# A Minibinder on the Helical Face of a Sel1 Repeat Protein

Let's begin with the surface our binder covers. It is mostly helical, a stretch of phenylalanines and isoleucines bordered by acidic side chains and lysines. It belongs to a Sel1 repeat family protein from Shewanella, possibly just one domain of it.

Here is the target: MLTLGRESFTKNPKLVVELAIKFIKYRDISEYYYLLAIGYFDLENETLFRKYLNVAAEMGNEEAISFKKGIDETERKISSK

And here is the starting minibinder, 68 residues long: MSPRARARRIARYLVRMARIVPREERRGFLPDLTAQTKELLEIANGPENTLPEEEIRRIVEEVLEEEQ

Modelled complex:
């Protein structure tokens, strides 16, 4: 309770993942794949985060495209210094 | 997710990428890591659910110390 005081739905990333998977079966849209990616990001599952981030970006999801660019830009800056 | 909690997760992810840099040089990336954490937070949470940049900077500093 104390650690979950003012916490929102996103404090339970397993539930986020489960719901996104269910909703994809009814409607295959990029927003659900982006939600799935963010859920796995919060679970610190890098492999599935990158997998579904890439899927959402390939489908044209603007948030996923921007998030991927931000990560790639950070990686580039680190590698060039 | 609250903006503080997500900012911390973003910062941890980016700081862990910086592990390829020698430990004593990582703090030199604080401005870049702060700017990128801010940008990713805005994407994930939306523009109305963000944090002031100075607070994000403090979070990144804390994460840098934790990951040493």
């Amino acid at each position: 309770m104390l650690t979950l005081g003012r916490e929102s739905f996103t404090k339970n990333p397993k539930l986020v993942v489960e719901l996104a998977i269910k909703f994809i079966k009814y409607r295959d849209i990029s927003e659900y794949y982006y939600l799935l990616a963010i859920g796995y990001f919060d679970l610190e599952n890098e492999t599935l985060f990158r997998k579904y981030l890439n899927v959402a970006a390939e489908m044209g999801n603007e948030e996923a495209i921007s998030f991927k660019k931000g990560i790639d830009e950070t990686e580039r800056k680190i590698s060039s210094k | 997710m609250s903006p503080r909690a997500r900012a911390r997760r973003i910062a941890r992810y980016l700081v862990r990428m910086a592990r390829i840099v020698p430990r004593e040089e990582r703090r030199g990336f604080l401005p870049d890591l702060t700017a990128q954490t801010k940008e990713l937070l805005e994407i994930a949470n939306g523009p109305e659910n963000t944090l002031p940049e100075e607070e994000i900077r403090r979070i990144v500093e804390e994460v840098l110390e934790e990951e040493q």

The binder's first helix lies across target F41, F49 and I71, its second covers target F67, and both reach target I78. All the structures and binding effects I describe are computed predictions, with nothing measured at the bench. In each trial, a script makes a few swaps in the best design so far, which I call the baseline.

## The first helix and the target's aromatic patch

Trial 1 makes the swaps R6H and Y13G, and the pair is predicted to be very harmful. In the baseline, binder R6 forms a salt bridge with target D42, while binder Y13 nestles among target F41, E46, F49 and I71. The variant cannot be placed reliably, but glycine removes that whole ring and tends to loosen helices, either of which could matter.

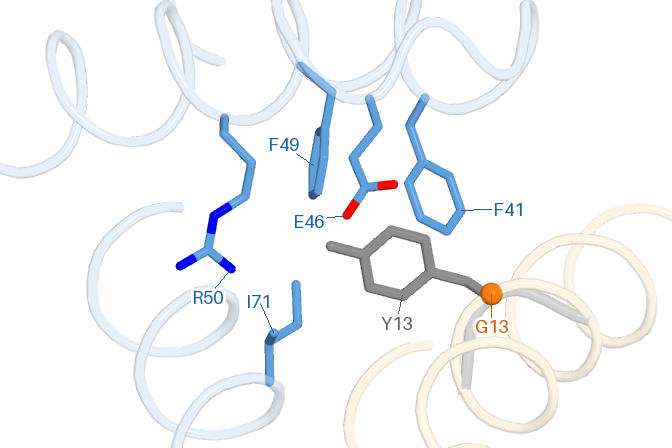
Y13G, laid onto the earlier pose near target F41, F49 and I71, with old side chains gray, new ones orange and target residues blue. Throughout, dashed lines are the polar contacts of just the one model drawn; the discussion ignores those that don't recur across predictions.

Trial 2, Y13R with A18Y, is predicted to be harmful. Again we have no dependable pose. Arginine brings charge to the largely nonpolar patch around target F49, and tyrosine may crowd target I78, where alanine sits in the baseline.

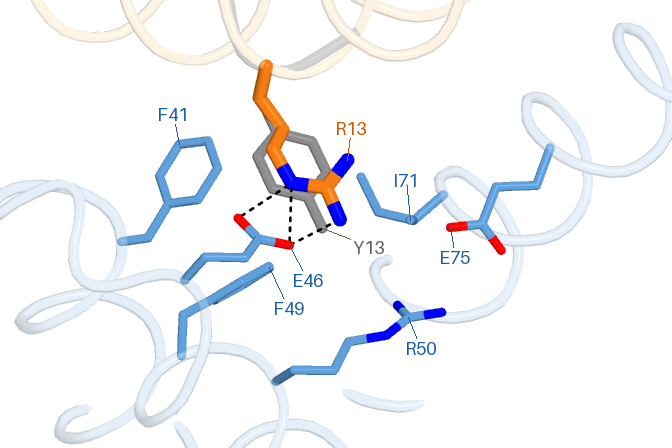
Y13R beside target F41, E46, F49 and I71.

What about Y13W with M17Q? Trial 3 is predicted to be harmful too, with an uncertain binding arrangement. Tryptophan is aromatic but may be too broad for the tyrosine's place, and glutamine is more polar than the methionine lying against target I71, T74 and E75.

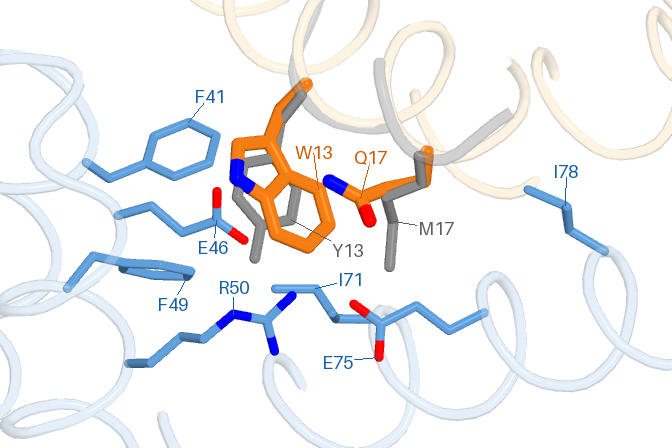
Y13W and M17Q with target F41, F49, I71 and E75.

## From target F67 to target I78

Trial 4 combines M17K, I43V and A44L, which are predicted to be harmless but no real gain, so the baseline stays. Binder K17 trades methionine's contacts with target I71 and T74 for salt bridges to target E46 and E75. Binder V43 keeps target F67 but lets go of E63 and S66, while binder L44 reaches target I38 and F67. Gains and losses may cancel.

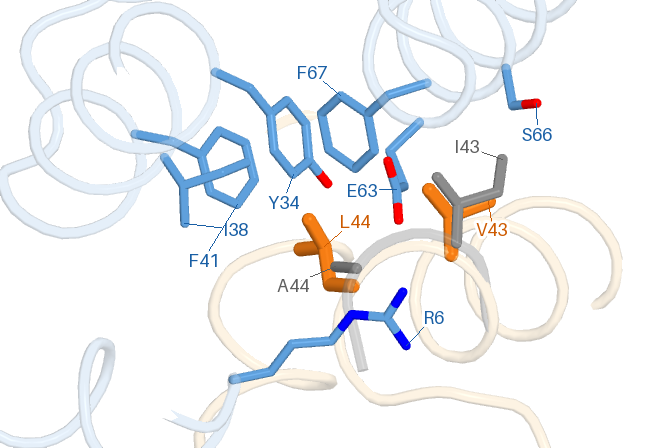
I43V and A44L near target I38, E63, S66 and F67.

In trial 5, A18G and Q36M are predicted to be harmful. Glycine removes the methyl group that meets target I78, and methionine gives up the amide that hydrogen bonds to target T74. Either loss is a plausible cause, though there is no trustworthy structure to check.

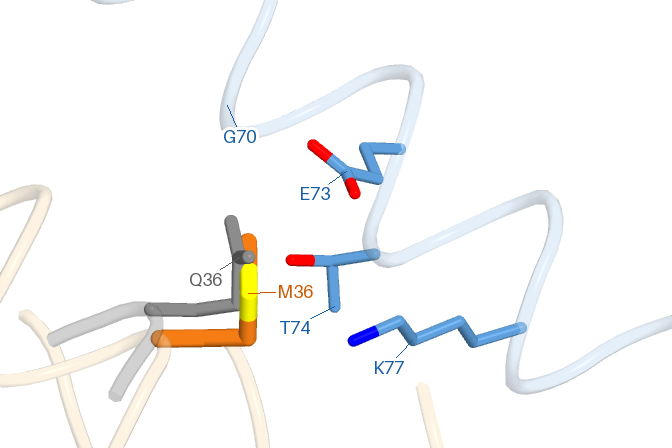
Q36M among target G70, E73, T74 and K77.

The prediction for trial 6, R9E with L40A, is also harmful. Binder R9 donates a hydrogen bond to the backbone of target D42, and binder L40 leans on target F67. The new pose is unresolved, but glutamate presumably suits that acidic neighborhood poorly, and alanine offers the ring less cover.

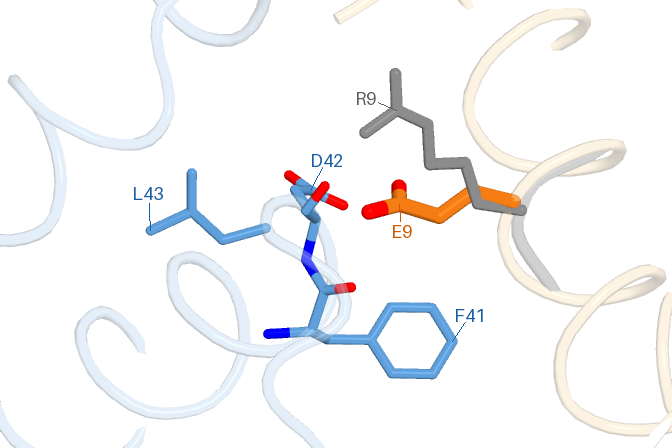
R9E, laid onto the earlier pose beside target F41, D42 and L43.

Trial 7 brings R6T, A18L and I20T, together predicted to be helpful, and all three enter the baseline. Binder T6 gives up the salt bridge to target D42, so that bridge appears dispensable. Around target I78, binder L18 supplies a larger nonpolar side chain, binder T20 only grazes it, and binder M17 now joins in. Better packing there may explain the gain, but no swap is tested alone.

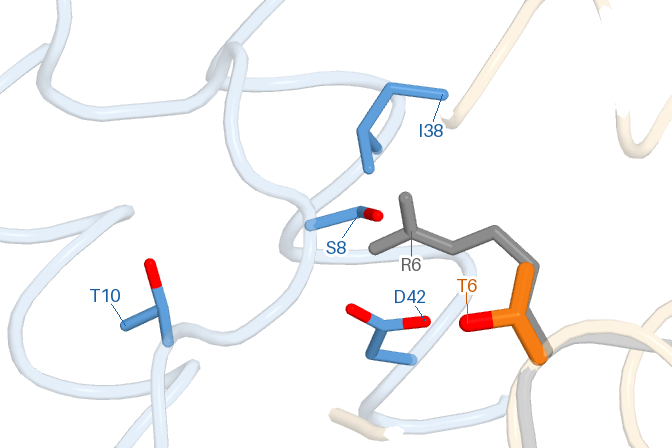
R6T near target S8, T10, I38 and D42.

For trial 8, we have F29L and N45D, predicted to be severely harmful. Binder F29 rests against target I78 and K81, whereas binder N45 hardly meets target R6 and E7. I suspect the lost ring, although without a reliable pose I cannot exclude the added charge.

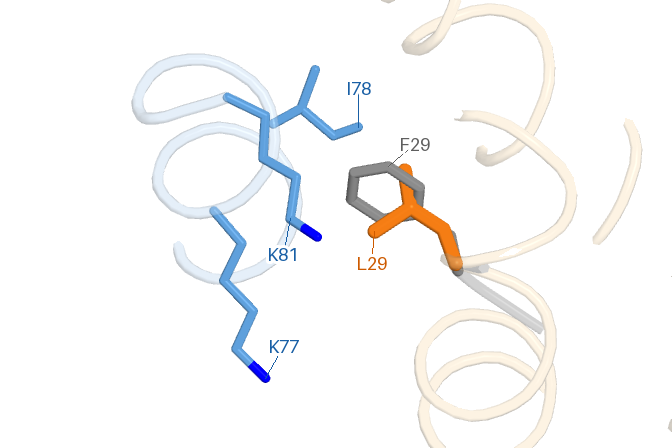
F29L beside target K77, I78 and K81.

## The acidic rim and the second helix

Trial 9 returns to M17K and I43V. This time they are predicted to be helpful, and both carry forward. Binder K17 gives up packing against target T74 and I78 and bridges target E46 and E75, a natural pairing for lysine. Binder V43 retains target E63, S66 and F67 and adds a backbone hydrogen bond to target R6. Binder Y13 also gains a hydrogen bond to target E46. Compared with trial 4, the baseline differs and A44L is absent, so context seems to matter.

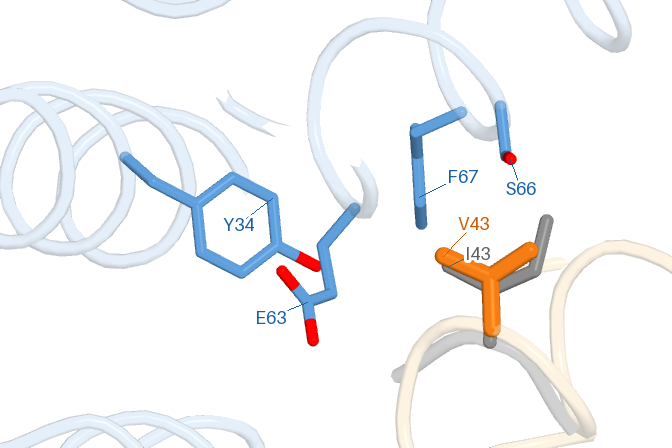
I43V with target Y34, E63, S66 and F67.

E39Y and A44L, in trial 10, are predicted to be helpful and join the baseline. Binder E39 sits near target E73, acid beside acid. Tyrosine removes that likely repulsion, lies against target S66 and G70, and hydrogen bonds to the S66 backbone. Binder L44 exchanges alanine's contacts with target R6 and F9 for nonpolar packing against target I38 and F67. Either swap, or both, could supply the benefit.

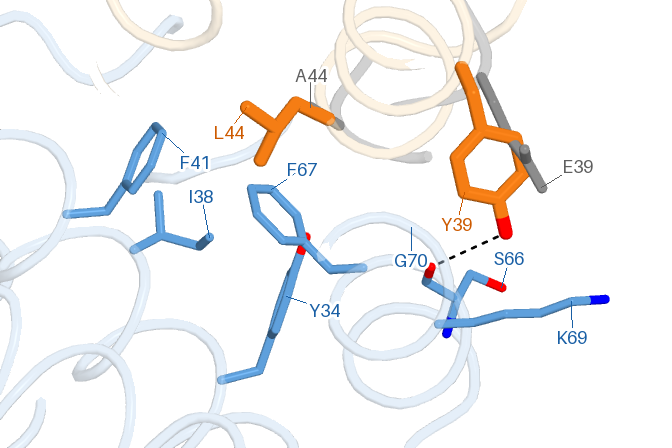
A44L and E39Y near target I38, S66, F67 and G70.

Trial 11 makes M1A, R9V and L44F, a set predicted to be very harmful. Binder M1 only brushes target T10 and K11, so I look to the other swaps. Valine cannot reproduce arginine's hydrogen bond, now to the backbone of target F41, and phenylalanine may fit poorly against target I38 and F67. No credible pose emerges to settle it.

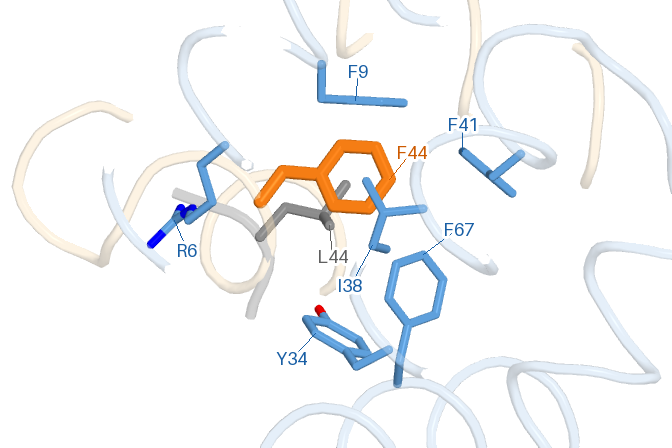
L44F among target Y34, I38, F41 and F67.

With Y39E and L40D, trial 12 is predicted to be strongly harmful. Binder E39 holds none of tyrosine's contacts with target S66 and G70. Binder D40 still touches target F67, but loses G70 and puts a carboxylate where leucine was. Shielding that charge from water is probably costly.

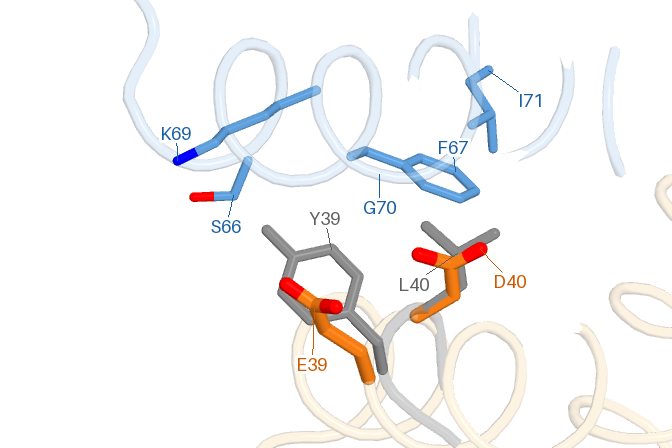
L40D and Y39E beside target S66, F67 and G70.

## Around target F41 and F67, and out to the lysines

Trial 13 introduces I10K, L44K and N45E, which are predicted to be very harmful. Binder position 10 shifts from target F41 to F67, binder K44 loses leucine's hold on target I38 and F67, and binder position 45 has no stable contact before or after. The likely problem is charge replacing hydrocarbon over a nonpolar surface.

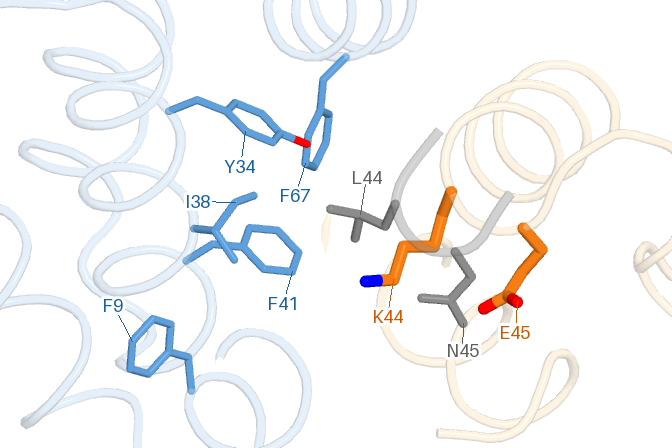
L44K and N45E near target I38, F41 and F67.

Take R9V with V43F: trial 14 is predicted to be highly harmful. Valine again removes the side chain that hydrogen bonds to target F41, and phenylalanine may overfill the space by target E63, S66 and F67. The pose is too uncertain to distinguish these ideas.

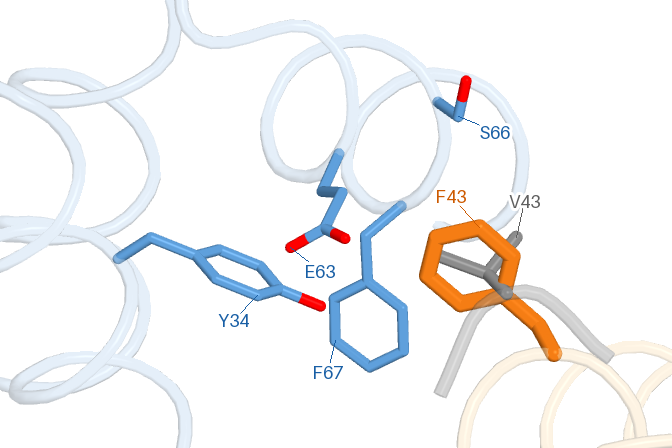
V43F beside target Y34, E63, S66 and F67.

In trial 15, the swaps are I10Y, F29V and D32Q, and the predicted effect is again very harmful. Tyrosine adds bulk against target F41, valine offers less surface to target I78 and K81, and glutamine lacks the charge for aspartate's salt bridges to target K77 and K81. I am reasoning from the baseline, since the variant has no convincing placement.

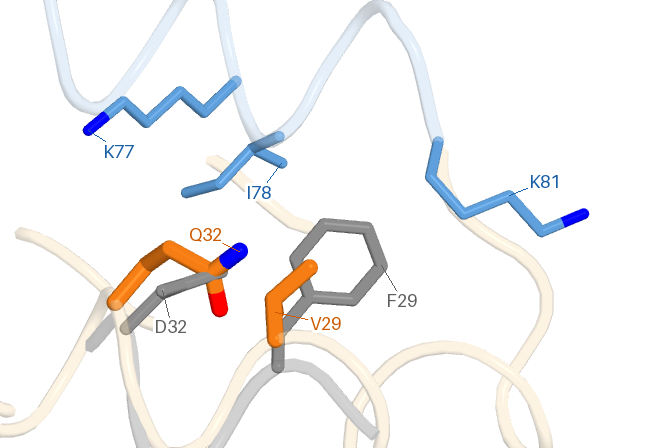
D32Q and F29V with target K77, I78 and K81.

Trial 16 pairs R9Y with L44Y and is predicted to be severely harmful. Yet binder Y9 keeps the hydrogen bond to the backbone of target F41. Binder Y44 keeps target I38 and F67, reaches T10, F41 and D42, and hydrogen bonds to D42. The contacts do not explain this result, a reminder that touching more of the target need not improve a design.

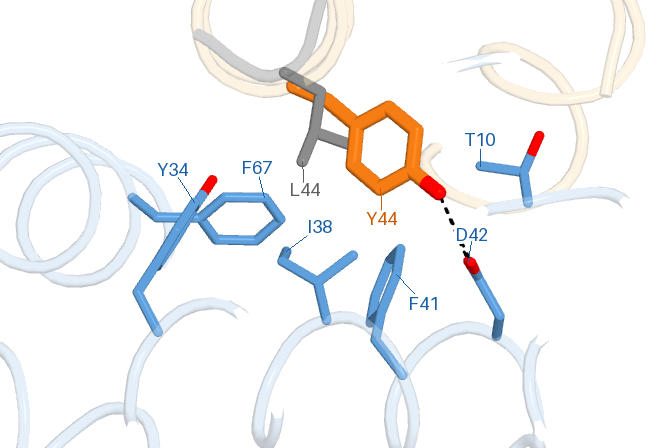
L44Y among target T10, I38, F41, D42 and F67.

K17L, Q36E and L44V make up trial 17, predicted to be very harmful. Binder L17 lies against target T74 and E75 but forfeits the salt bridges to E46 and E75. Binder V44 trades target I38 for F9. Binder E36 gains a salt bridge to target K77, but sits near the negative charge of target E73, which may offset it.

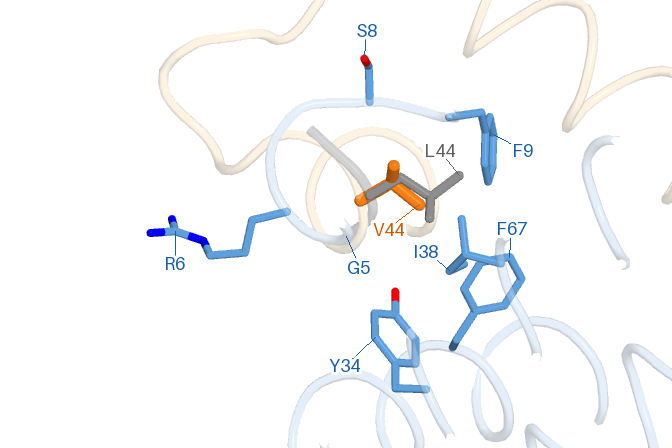
L44V near target F9, Y34, I38 and F67.

Trial 18 tries R9T, Y39Q and L44V, and these are predicted to be harmful. Binder T9 still touches target F41 but loses the hydrogen bond, binder Q39 only skims target S66 and G70, and binder V44 keeps target F67 without I38. Each smaller side chain seems to do only part of its predecessor's job.

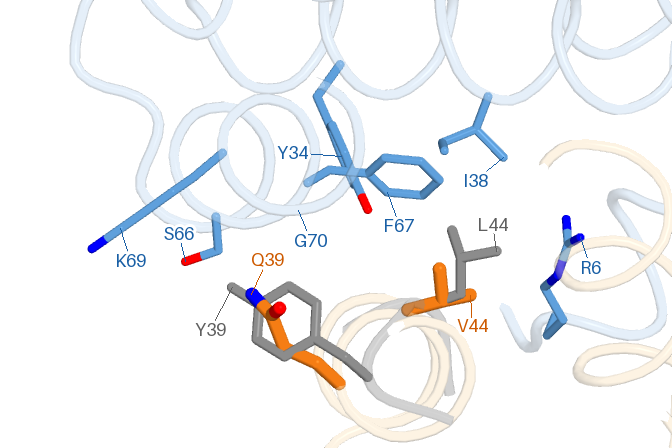
L44V and Y39Q with target I38, S66, F67 and G70.

## The whole interface

The best design is therefore the baseline from trial 10, carrying R6T, M17K, A18L, I20T, E39Y, I43V and A44L. It is predicted to be far better than the start, and its interface is modelled with confidence.

Here is its sequence: MSPRATARRIARYLVRKLRTVPREERRGFLPDLTAQTKYLLEVLNGPENTLPEEEIRRIVEEVLEEEQ

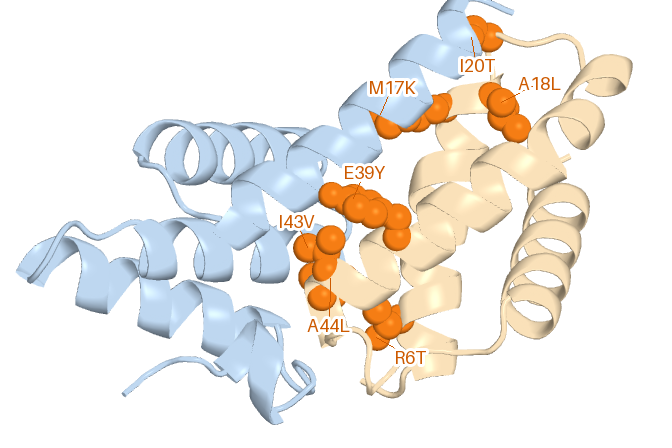
The final complex, with the target pale blue, the binder pale orange and side chains that differ from the start as orange spheres.

So what does this target want? The swaps always come in groups, so advice about single positions is inference. The predictions favor a well-fitted nonpolar center: binder I10 and Y13 over target F41, binder L40, V43 and L44 around target F67, and binder L18 and F29 against target I78. They also favor tyrosine at binder position 39, covering target S66 and G70.

At the rim, they favor complementary charges, with binder K17 facing target E46 and E75, and binder D32 facing target K77 and K81. Binder R9, which hydrogen bonds to the target backbone, is retained in every improvement.

They disfavor glycine in the first helix, charges at binder positions 10, 13, 40 and 44, and acids near target E73. Size appears to matter as well: the predictions favor a compact side chain at binder position 43, and leucine at 44 over either valine or an aromatic ring.